# Substitutions at a nanobody interface with a Nostoc tail fiber protein

The starting design was a 118-residue nanobody (VHH) modelled against strands and neighbouring loops of its target, a putative tail fiber protein from Nostoc with a gp53-like C-terminal domain. All structures and outcomes here were computed, not measured in an assay.

Target sequence: MPLTNPNTAALQKANNLSDLANAASAWLNLGANQSLADNAGWIKLPNGLILQWRRFTVASQQFTGGTIYNFDITFPIAFNTVYQCVGCQNTTMPATFFMNLIFDSLTNSKVTARIVYQTTLASASPTFTVFAIGV

Starting design: EVQLVESGGGLVQPGGSLTLSCAASGSTVSNKVMAWYRQAPGKKRELVAGIDEDGFTNYADSVKGRFTISRDNAKNSVYLQMNSLRAEDTAVYYCAVFSPSRPDDMHWGQGTLVTVSS

The two are predicted to dock like this:
Amino acid sequence: MPLTNPNTAALQKANNLSDLANAASAWLNLGANQSLADNAGWIKLPNGLILQWRRFTVASQQFTGGTIYNFDITFPIAFNTVYQCVGCQNTTMPATFFMNLIFDSLTNSKVTARIVYQTTLASASPTFTVFAIGV
Amino acid sequence: EVQLVESGGGLVQPGGSLTLSCAASGSTVSNKVMAWYRQAPGKKRELVAGIDEDGFTNYADSVKGRFTISRDNAKNSVYLQMNSLRAEDTAVYYCAVFSPSRPDDMHWGQGTLVTVSS
């Protein structure tokens, strides 16, 4: 007849959380959440920080050199307060196609990408990745 | 190989509306960029609207606020809602598809005629 059993229902300090019944549920209980997808996604950390990414491709069109082209990029979810937004072009096109990419009009739900090529391109289909951080 | 079939073209009065449809077959297009182009008589084919695999859209300036592109990946299809139509929108409208990694390898439908006339 056993005299006592150790308390195995409690999380054990020595296990360093390896004894959680469901680590994914614990993550959500701490206030984290996510939608992890290749082209567009987000993660919310327990402290409320939100990281978001989105890839976008402009359908093939002419770009007149020196002309500003604006594209509104909606984040996968809205921030309560957006902090920063960065991005770069991900293209296999030759590097001789110089362009400026500027983000403007950053809001909790979107950013405007402003694209200017140095020379006129009869046809181009640029792809970019946007990464944003906030709460 | 993907095949694209447009439908929904026709005759409409100025200020009217049409919805164009493009059904893809032979290949799944959910990971592709889809677009509508148009060609008026004596003019070069021009972009009208594009939509990428995640729903990002871009529009020609001449149609912004009047046209809306959308996609339904379950039906392997792309649509163009055209509102407030004008005579200058008269053209053959073509559906196109390409991979973001090969934007010079476009596949085209046969086109559908839209005529805007009183």

Numbering runs sequentially along each chain, not by an antibody scheme, and residues belong to the binder unless assigned to the target.

CDR2 supplied much of the interface. D52, D54 and N58 hydrogen-bonded to the target's backbone, E53 paired with target R55, and F56 lay across a largely hydrophobic patch. V33 of CDR1, framework residues Y37 and L47, and F98 of CDR3 gathered around the target's T57 to Q61 stretch.

## Round 1: S101R

S101 in CDR3 only grazed target T92. The predicted verdict on arginine was neutral for binding, and the starting sequence remained the working design. R101 grazed the same residue, so its added length and charge apparently found no partner.

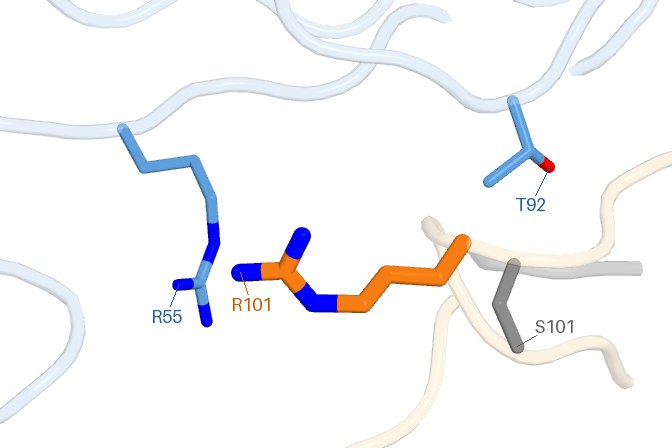
S101R is shown near target R55 and T92, with the old side chain gray, the new one orange and target residues blue. Throughout, dashed lines are the polar contacts of just the one model drawn; the text counts only contacts that most of the models share.

## Round 2: F56L and F98L

F56 rested on target F56, T57, V58, F71 and I73, and F98 on target A59 and S125. With leucine at both, predicted engagement faded sharply, and the pair was dropped. The variant could not be placed reliably. Losing two rings may have removed too much packing, but their effects could not be separated.

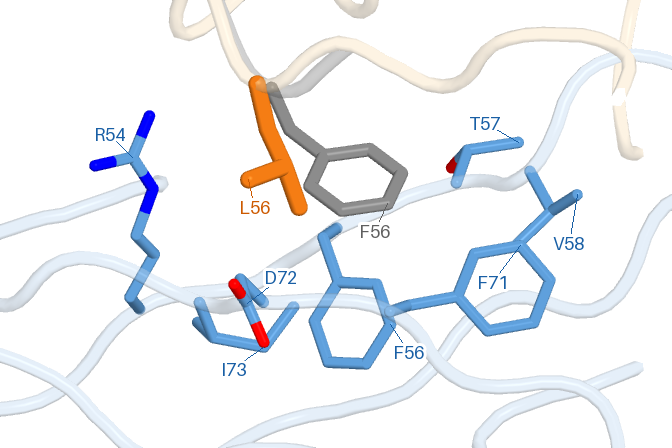
F56L is overlaid on the earlier pose, beside target F56, F71 and I73.

## Round 3: E53D and M106K

E53 lay against target N39 and formed a salt bridge with target R55, while M106 in CDR3 brushed target S60. The substitutions made predicted binding stronger, and both entered the working design.

D53 kept the salt bridge, and K106 hydrogen-bonded to target S60. The shorter acid may have held its partner with less loss of flexibility, though the new hydrogen bond could also have helped.

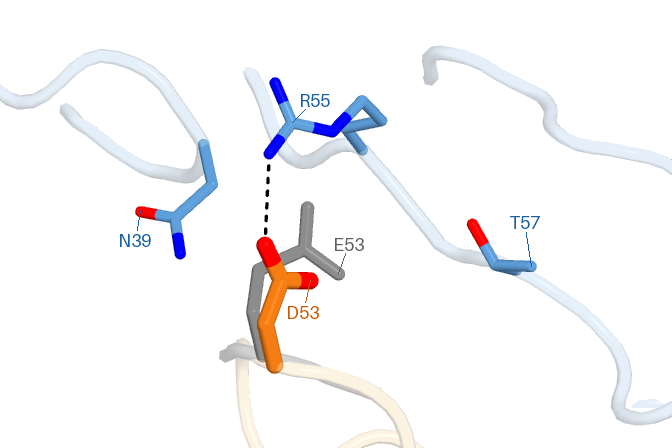
E53D is shown with target N39, R55 and T57.

## Round 4: F56L and F98Q

F56 covered the hydrophobic patch, and F98 met target A59 and S125. When they became leucine and glutamine, the computed outcome for binding was an improvement, and both were carried forward.

L56 settled against target R54 and F56, and Q98 hydrogen-bonded to target S125 and the backbone of target S60. D52 gained packing on target F56, while N58 lost contacts with target V58 and Q61. The contrast with round 2 suggested that a polar amide suited these serine-bearing loops better than leucine, although the working design had also changed in between.

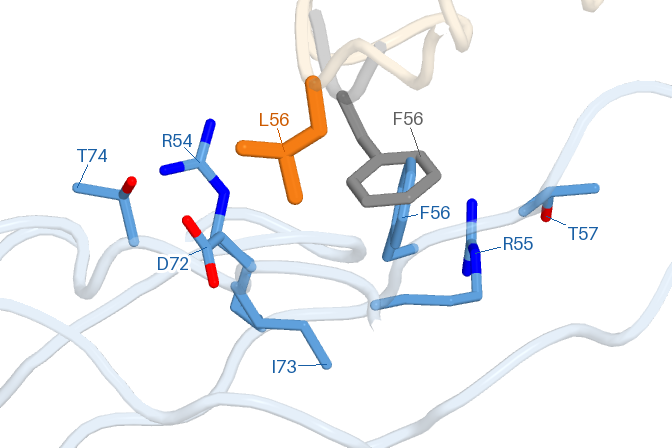
F56L is shown among target R54, F56 and I73.

## Round 5: D54I and N58L

D54 touched target N39 and held target R54 through a backbone hydrogen bond and a salt bridge, while N58 leaned on target F71. The pair was predicted to be strongly destabilizing for binding and was discarded. No dependable pose emerged. Two hydrophobic replacements plausibly cost CDR2 its polar pairing, but either could have been responsible.

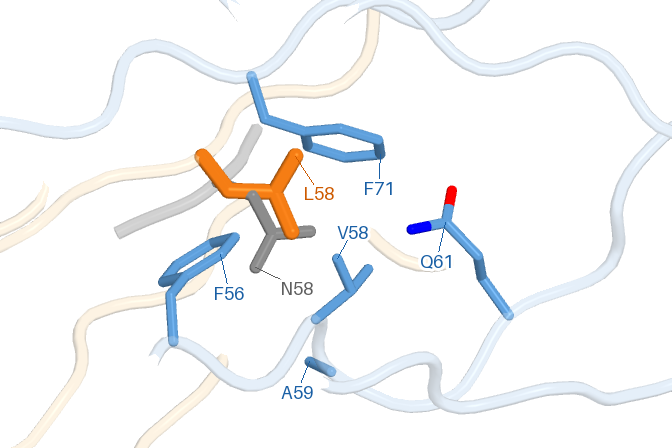
N58L is shown near target V58, A59 and F71.

## Round 6: D52I and L56Q

D52 sat against target F56 and T57, hydrogen-bonding to the latter's backbone, and L56 contacted target R54 and F56. The variant's modelled engagement fell steeply, so the working design stood. Its placement was uncertain. Isoleucine cannot make a side-chain hydrogen bond, and glutamine is less suited to hydrophobic packing, so both were plausible causes.

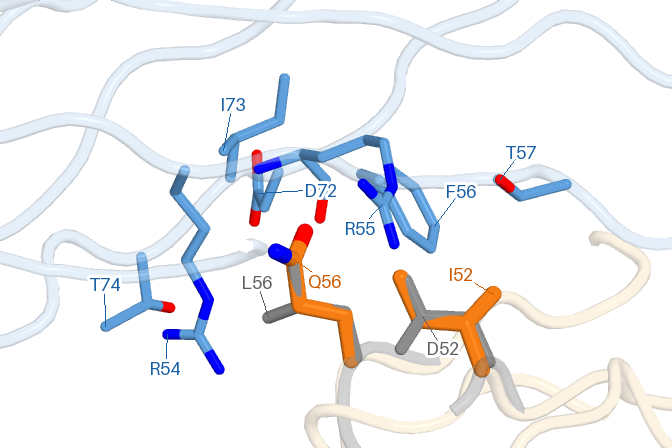
L56Q and D52I are overlaid on the earlier pose, near target R54, F56 and T57.

## Round 7: D53E

D53 formed a salt bridge with target R55. Restoring glutamate made predicted binding weaker, and aspartate stayed.

E53 only skimmed target N39, R55 and T57. Its neighbour D54 gained a hydrogen bond to target N39 but lost its salt bridge with target R54. With charge unchanged, the extra methylene probably put the acid out of register.

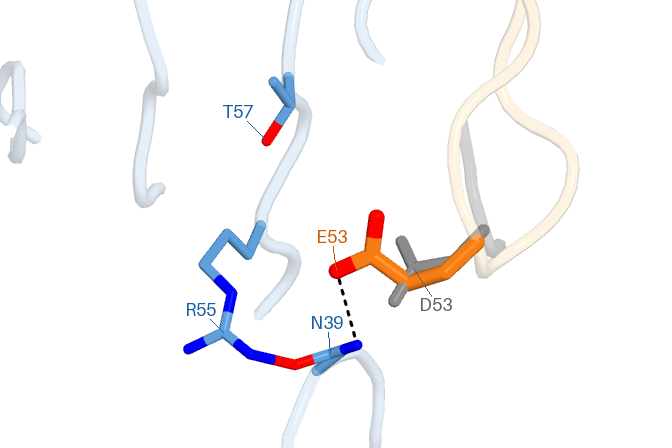
D53E is shown with target N39, R55 and T57.

## Round 8: N58V

N58, which rested on target F71, became valine. The expected result was a large decline in binding, and asparagine was retained. No trustworthy pose was available to explain it. Valine lacks the amide that had hydrogen-bonded to the target in earlier models, and its branching may also have fitted poorly.

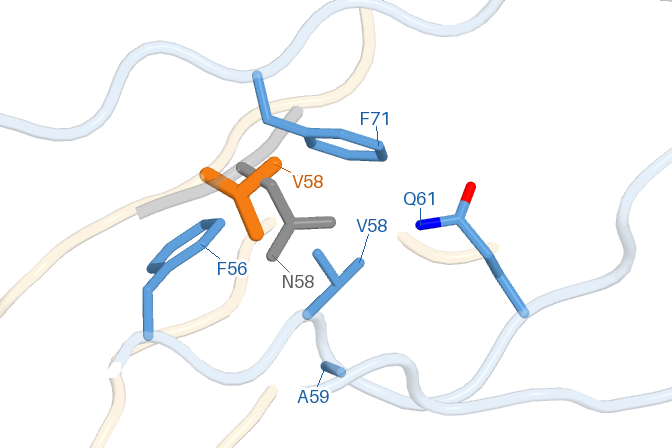
N58V is shown near target A59, Q61 and F71.

## Round 9: L56Y and P103N

L56 lay against target R54 and F56, while P103 in CDR3 lightly touched target S60 and S125. The computed verdict was strongly destabilizing for binding, and neither substitution was kept.

Y56 retained only target F56, and N103 met target A124 and hydrogen-bonded to the backbone of target S123. S101 gained hydrogen bonds to target T127, but D52 lost its packing on target F56 and D54 its backbone bond to target R54. The gains in CDR3 apparently could not offset a loosened CDR2.

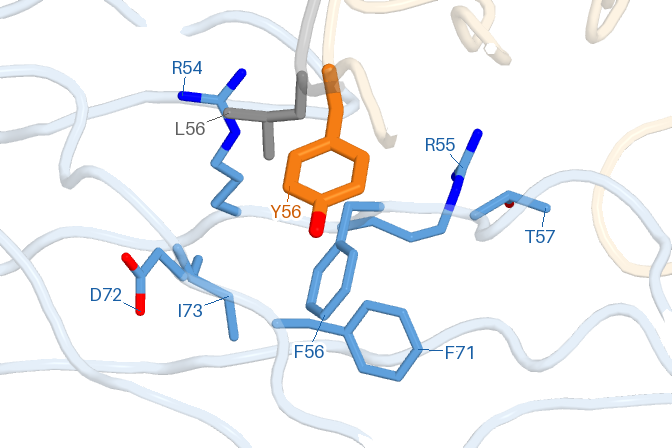
L56Y is shown among target R54, F56 and F71.

## Round 10: V33I and D54E

V33 contacted target T57 and A59, and D54 engaged target N39 and R54. With each lengthened by one carbon, predicted engagement dropped markedly, and the variant was set aside.

I33 kept the same partners. E54 hydrogen-bonded to target N39 and kept the backbone bond, but its salt bridge disappeared, as did that of D53. The extra bulk at either position may have nudged CDR2 away from the target's arginines.

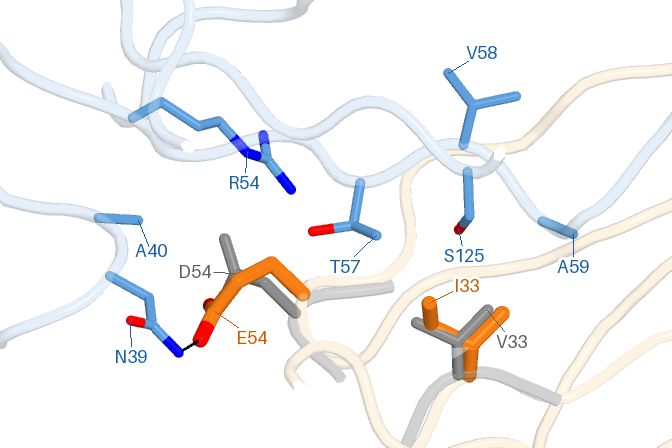
D54E and V33I are shown with target N39, R54, T57 and A59.

## Round 11: D54S

D54 touched target N39 and made both a backbone hydrogen bond and a salt bridge with target R54. Serine made modelled binding stronger and joined the working design.

S54 preserved the packing and backbone bond, replacing the salt bridge with a hydrogen bond to target R54. A compact hydroxyl probably fitted with a lower cost of shedding water than a carboxylate.

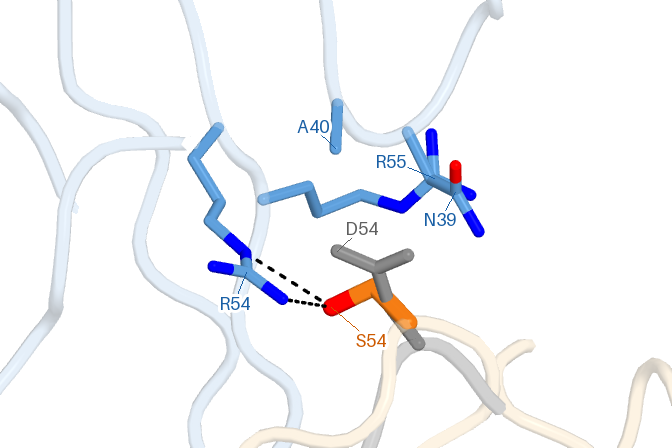
D54S is shown with target N39, A40, R54 and R55.

## Round 12: S54G and Q98I

S54 engaged target N39 and R54, and Q98 hydrogen-bonded to target S60 and S125. The change to glycine and isoleucine brought a large predicted decline in binding and was not adopted.

G54 kept only its backbone bond, and I98 made just glancing contacts. Y37 and P103 gained hydrogen bonds to target S60, while other contacts lapsed, including that of L47 with target A59. Removing side-chain hydrogen bonds at both sites likely outweighed the gains.

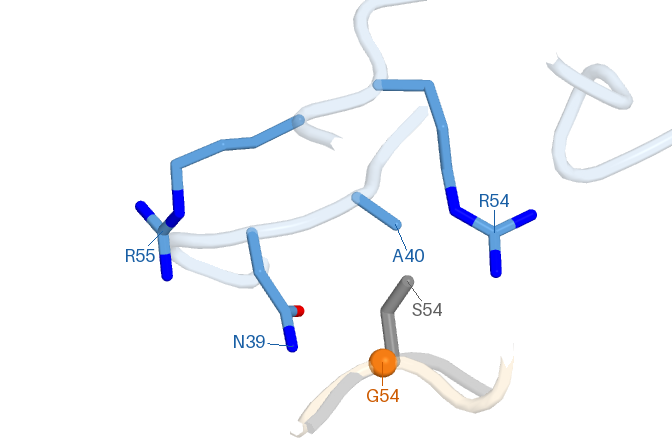
S54G is shown beside target N39 and R54.

## Round 13: V33Q and P103H

V33 sat on target T57 and A59, and P103 on target S125. The prediction was severely destabilizing for binding, leaving the working design unchanged. The variant found no convincing pose, so crowding by either larger, more polar side chain remained conjecture.

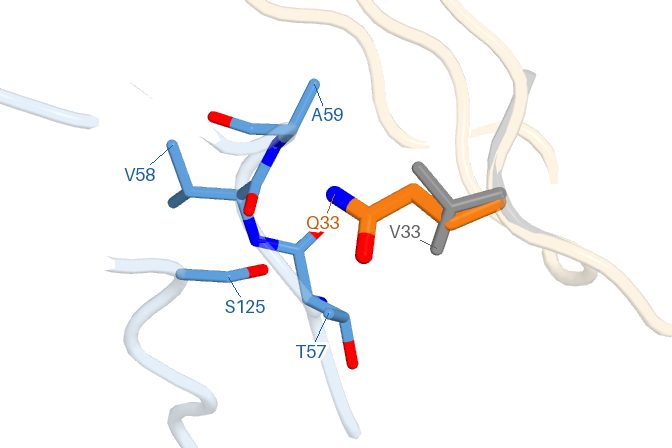
V33Q is overlaid on the earlier pose, near target T57 and A59.

## Round 14: L56I and R102D

L56 now contacted target R54, F56 and I73, whereas R102 in CDR3 had no lasting target contact. This variant's engagement was predicted to fade, and it was dropped.

I56 kept the same partners and D102 found none, but N58 lost its hydrogen bond to the backbone of target A59. Isoleucine's branching may have shifted CDR2, although the charge reversal could also have mattered.

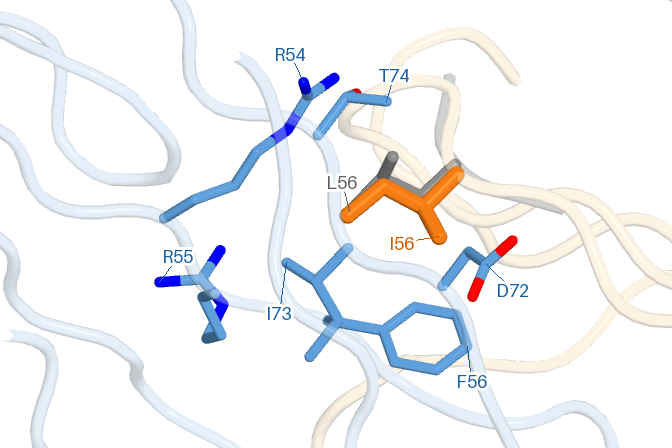
L56I is shown among target R54, F56 and I73.

## Round 15: L56R and K106P

L56 rested on target R54, F56 and I73, and K106 by now only brushed target S60 and S123. The substitutions made computed binding much weaker, and neither was retained. No reliable placement emerged. Arginine may have been repelled by target R54, or proline may have distorted CDR3.

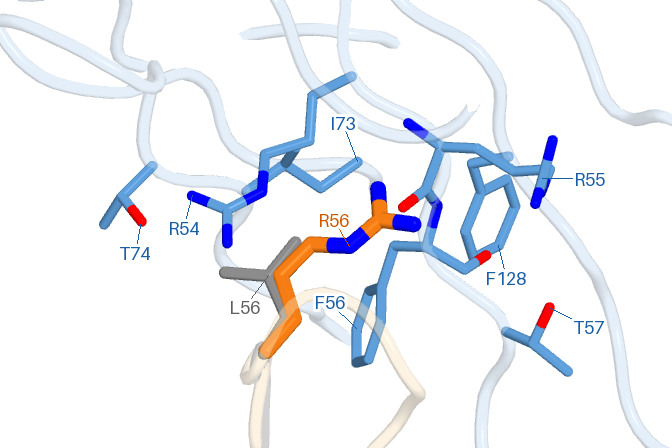
L56R is overlaid on the earlier pose, near target R54, F56 and I73.

## Round 16: S54Q and P100Y

S54 touched target N39 and hydrogen-bonded to target R54, while P100 in CDR3 grazed target T57. The modelled outcome was a steep decline in binding, so the working design stood.

Q54 kept the packing and backbone bond but lost the side-chain hydrogen bond. Y100 pressed against target T57, L56 reached target T74, and D104 bonded to target S123. These additions may not have made up for serine's close fit, though neither substitution was tested alone.

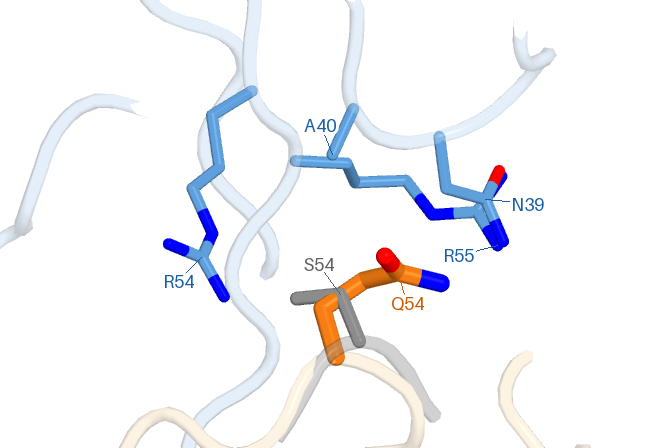
S54Q is shown beside target N39 and R54.

## Round 17: S54L and L56I

S54 met target N39 and R54, and L56 met target R54, F56 and I73. The predicted verdict was strongly destabilizing for binding, and the pair was rejected. The pose was unresolved. The milder loss in round 14, which shared L56I, cast suspicion on a bulky nonpolar residue at 54 without isolating it.

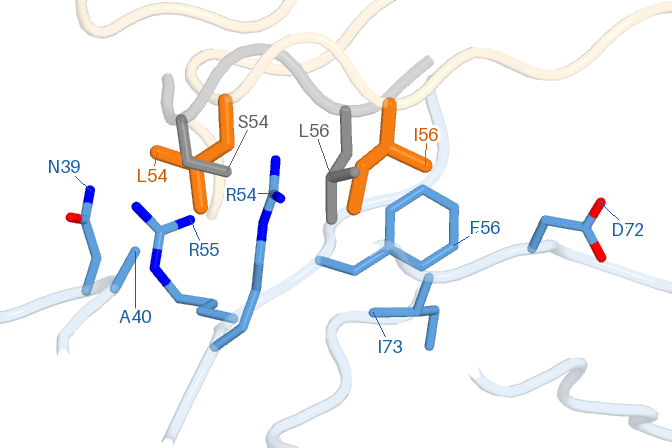
L56I and S54L are shown with target N39, R54, F56 and I73.

## Round 18: L56S

L56 lay across target R54, F56 and I73. With serine there, expected engagement fell sharply, and leucine stayed.

S56 hydrogen-bonded to target R54 and still touched target F56 but no longer reached target I73. D53 gained a backbone bond to target N39. The new polar bonds apparently could not replace leucine's hydrophobic coverage.

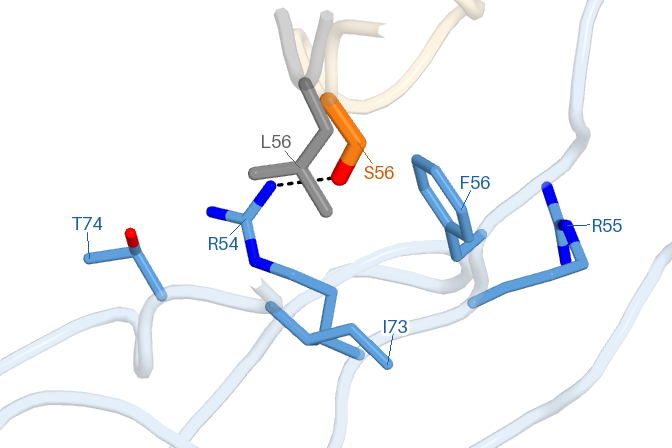
L56S is shown among target R54, F56 and I73.

## The final design and what the target wants

The best design was that of round 11, carrying E53D, D54S, F56L, F98Q and M106K. Its predicted binding was far better than that of the start, and its interface was modelled with moderate confidence.

Final design: EVQLVESGGGLVQPGGSLTLSCAASGSTVSNKVMAWYRQAPGKKRELVAGIDDSGLTNYADSVKGRFTISRDNAKNSVYLQMNSLRAEDTAVYYCAVQSPSRPDDKHWGQGTLVTVSS

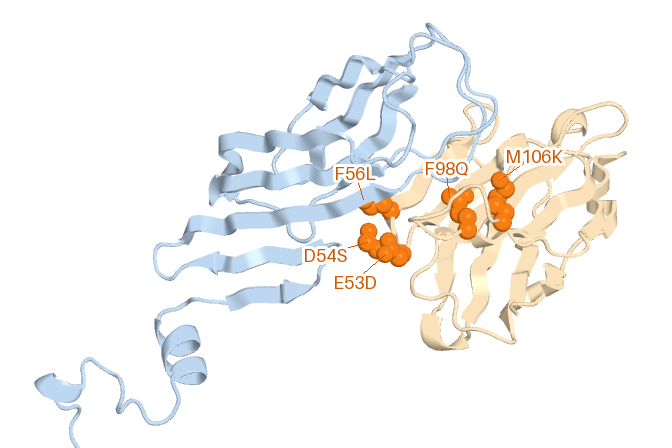
The final complex is shown with the target pale blue, the binder pale orange and side chains that differ from the start as orange spheres.

The predictions favored a closely fitted CDR2. Single substitutions supported a short acid at 53 facing target R55, a small hydroxyl at 54 beside target N39 and R54, hydrophobic leucine at 56 over target F56 and I73, and asparagine at 58 near target F71 and A59.

Evidence from paired substitutions was less direct, but favored keeping D52 on the backbone of target T57, compact V33 and P103, and a polar amide at 98 between target S60 and S125. Framework Y37 and L47 also contacted the target but were never varied.

The predictions disfavored a longer acid at 53, serine at 56 and valine at 58, along with variants carrying bulky residues at 54 or aliphatic ones at 98. Extra CDR3 contacts did not rescue designs that disturbed CDR2.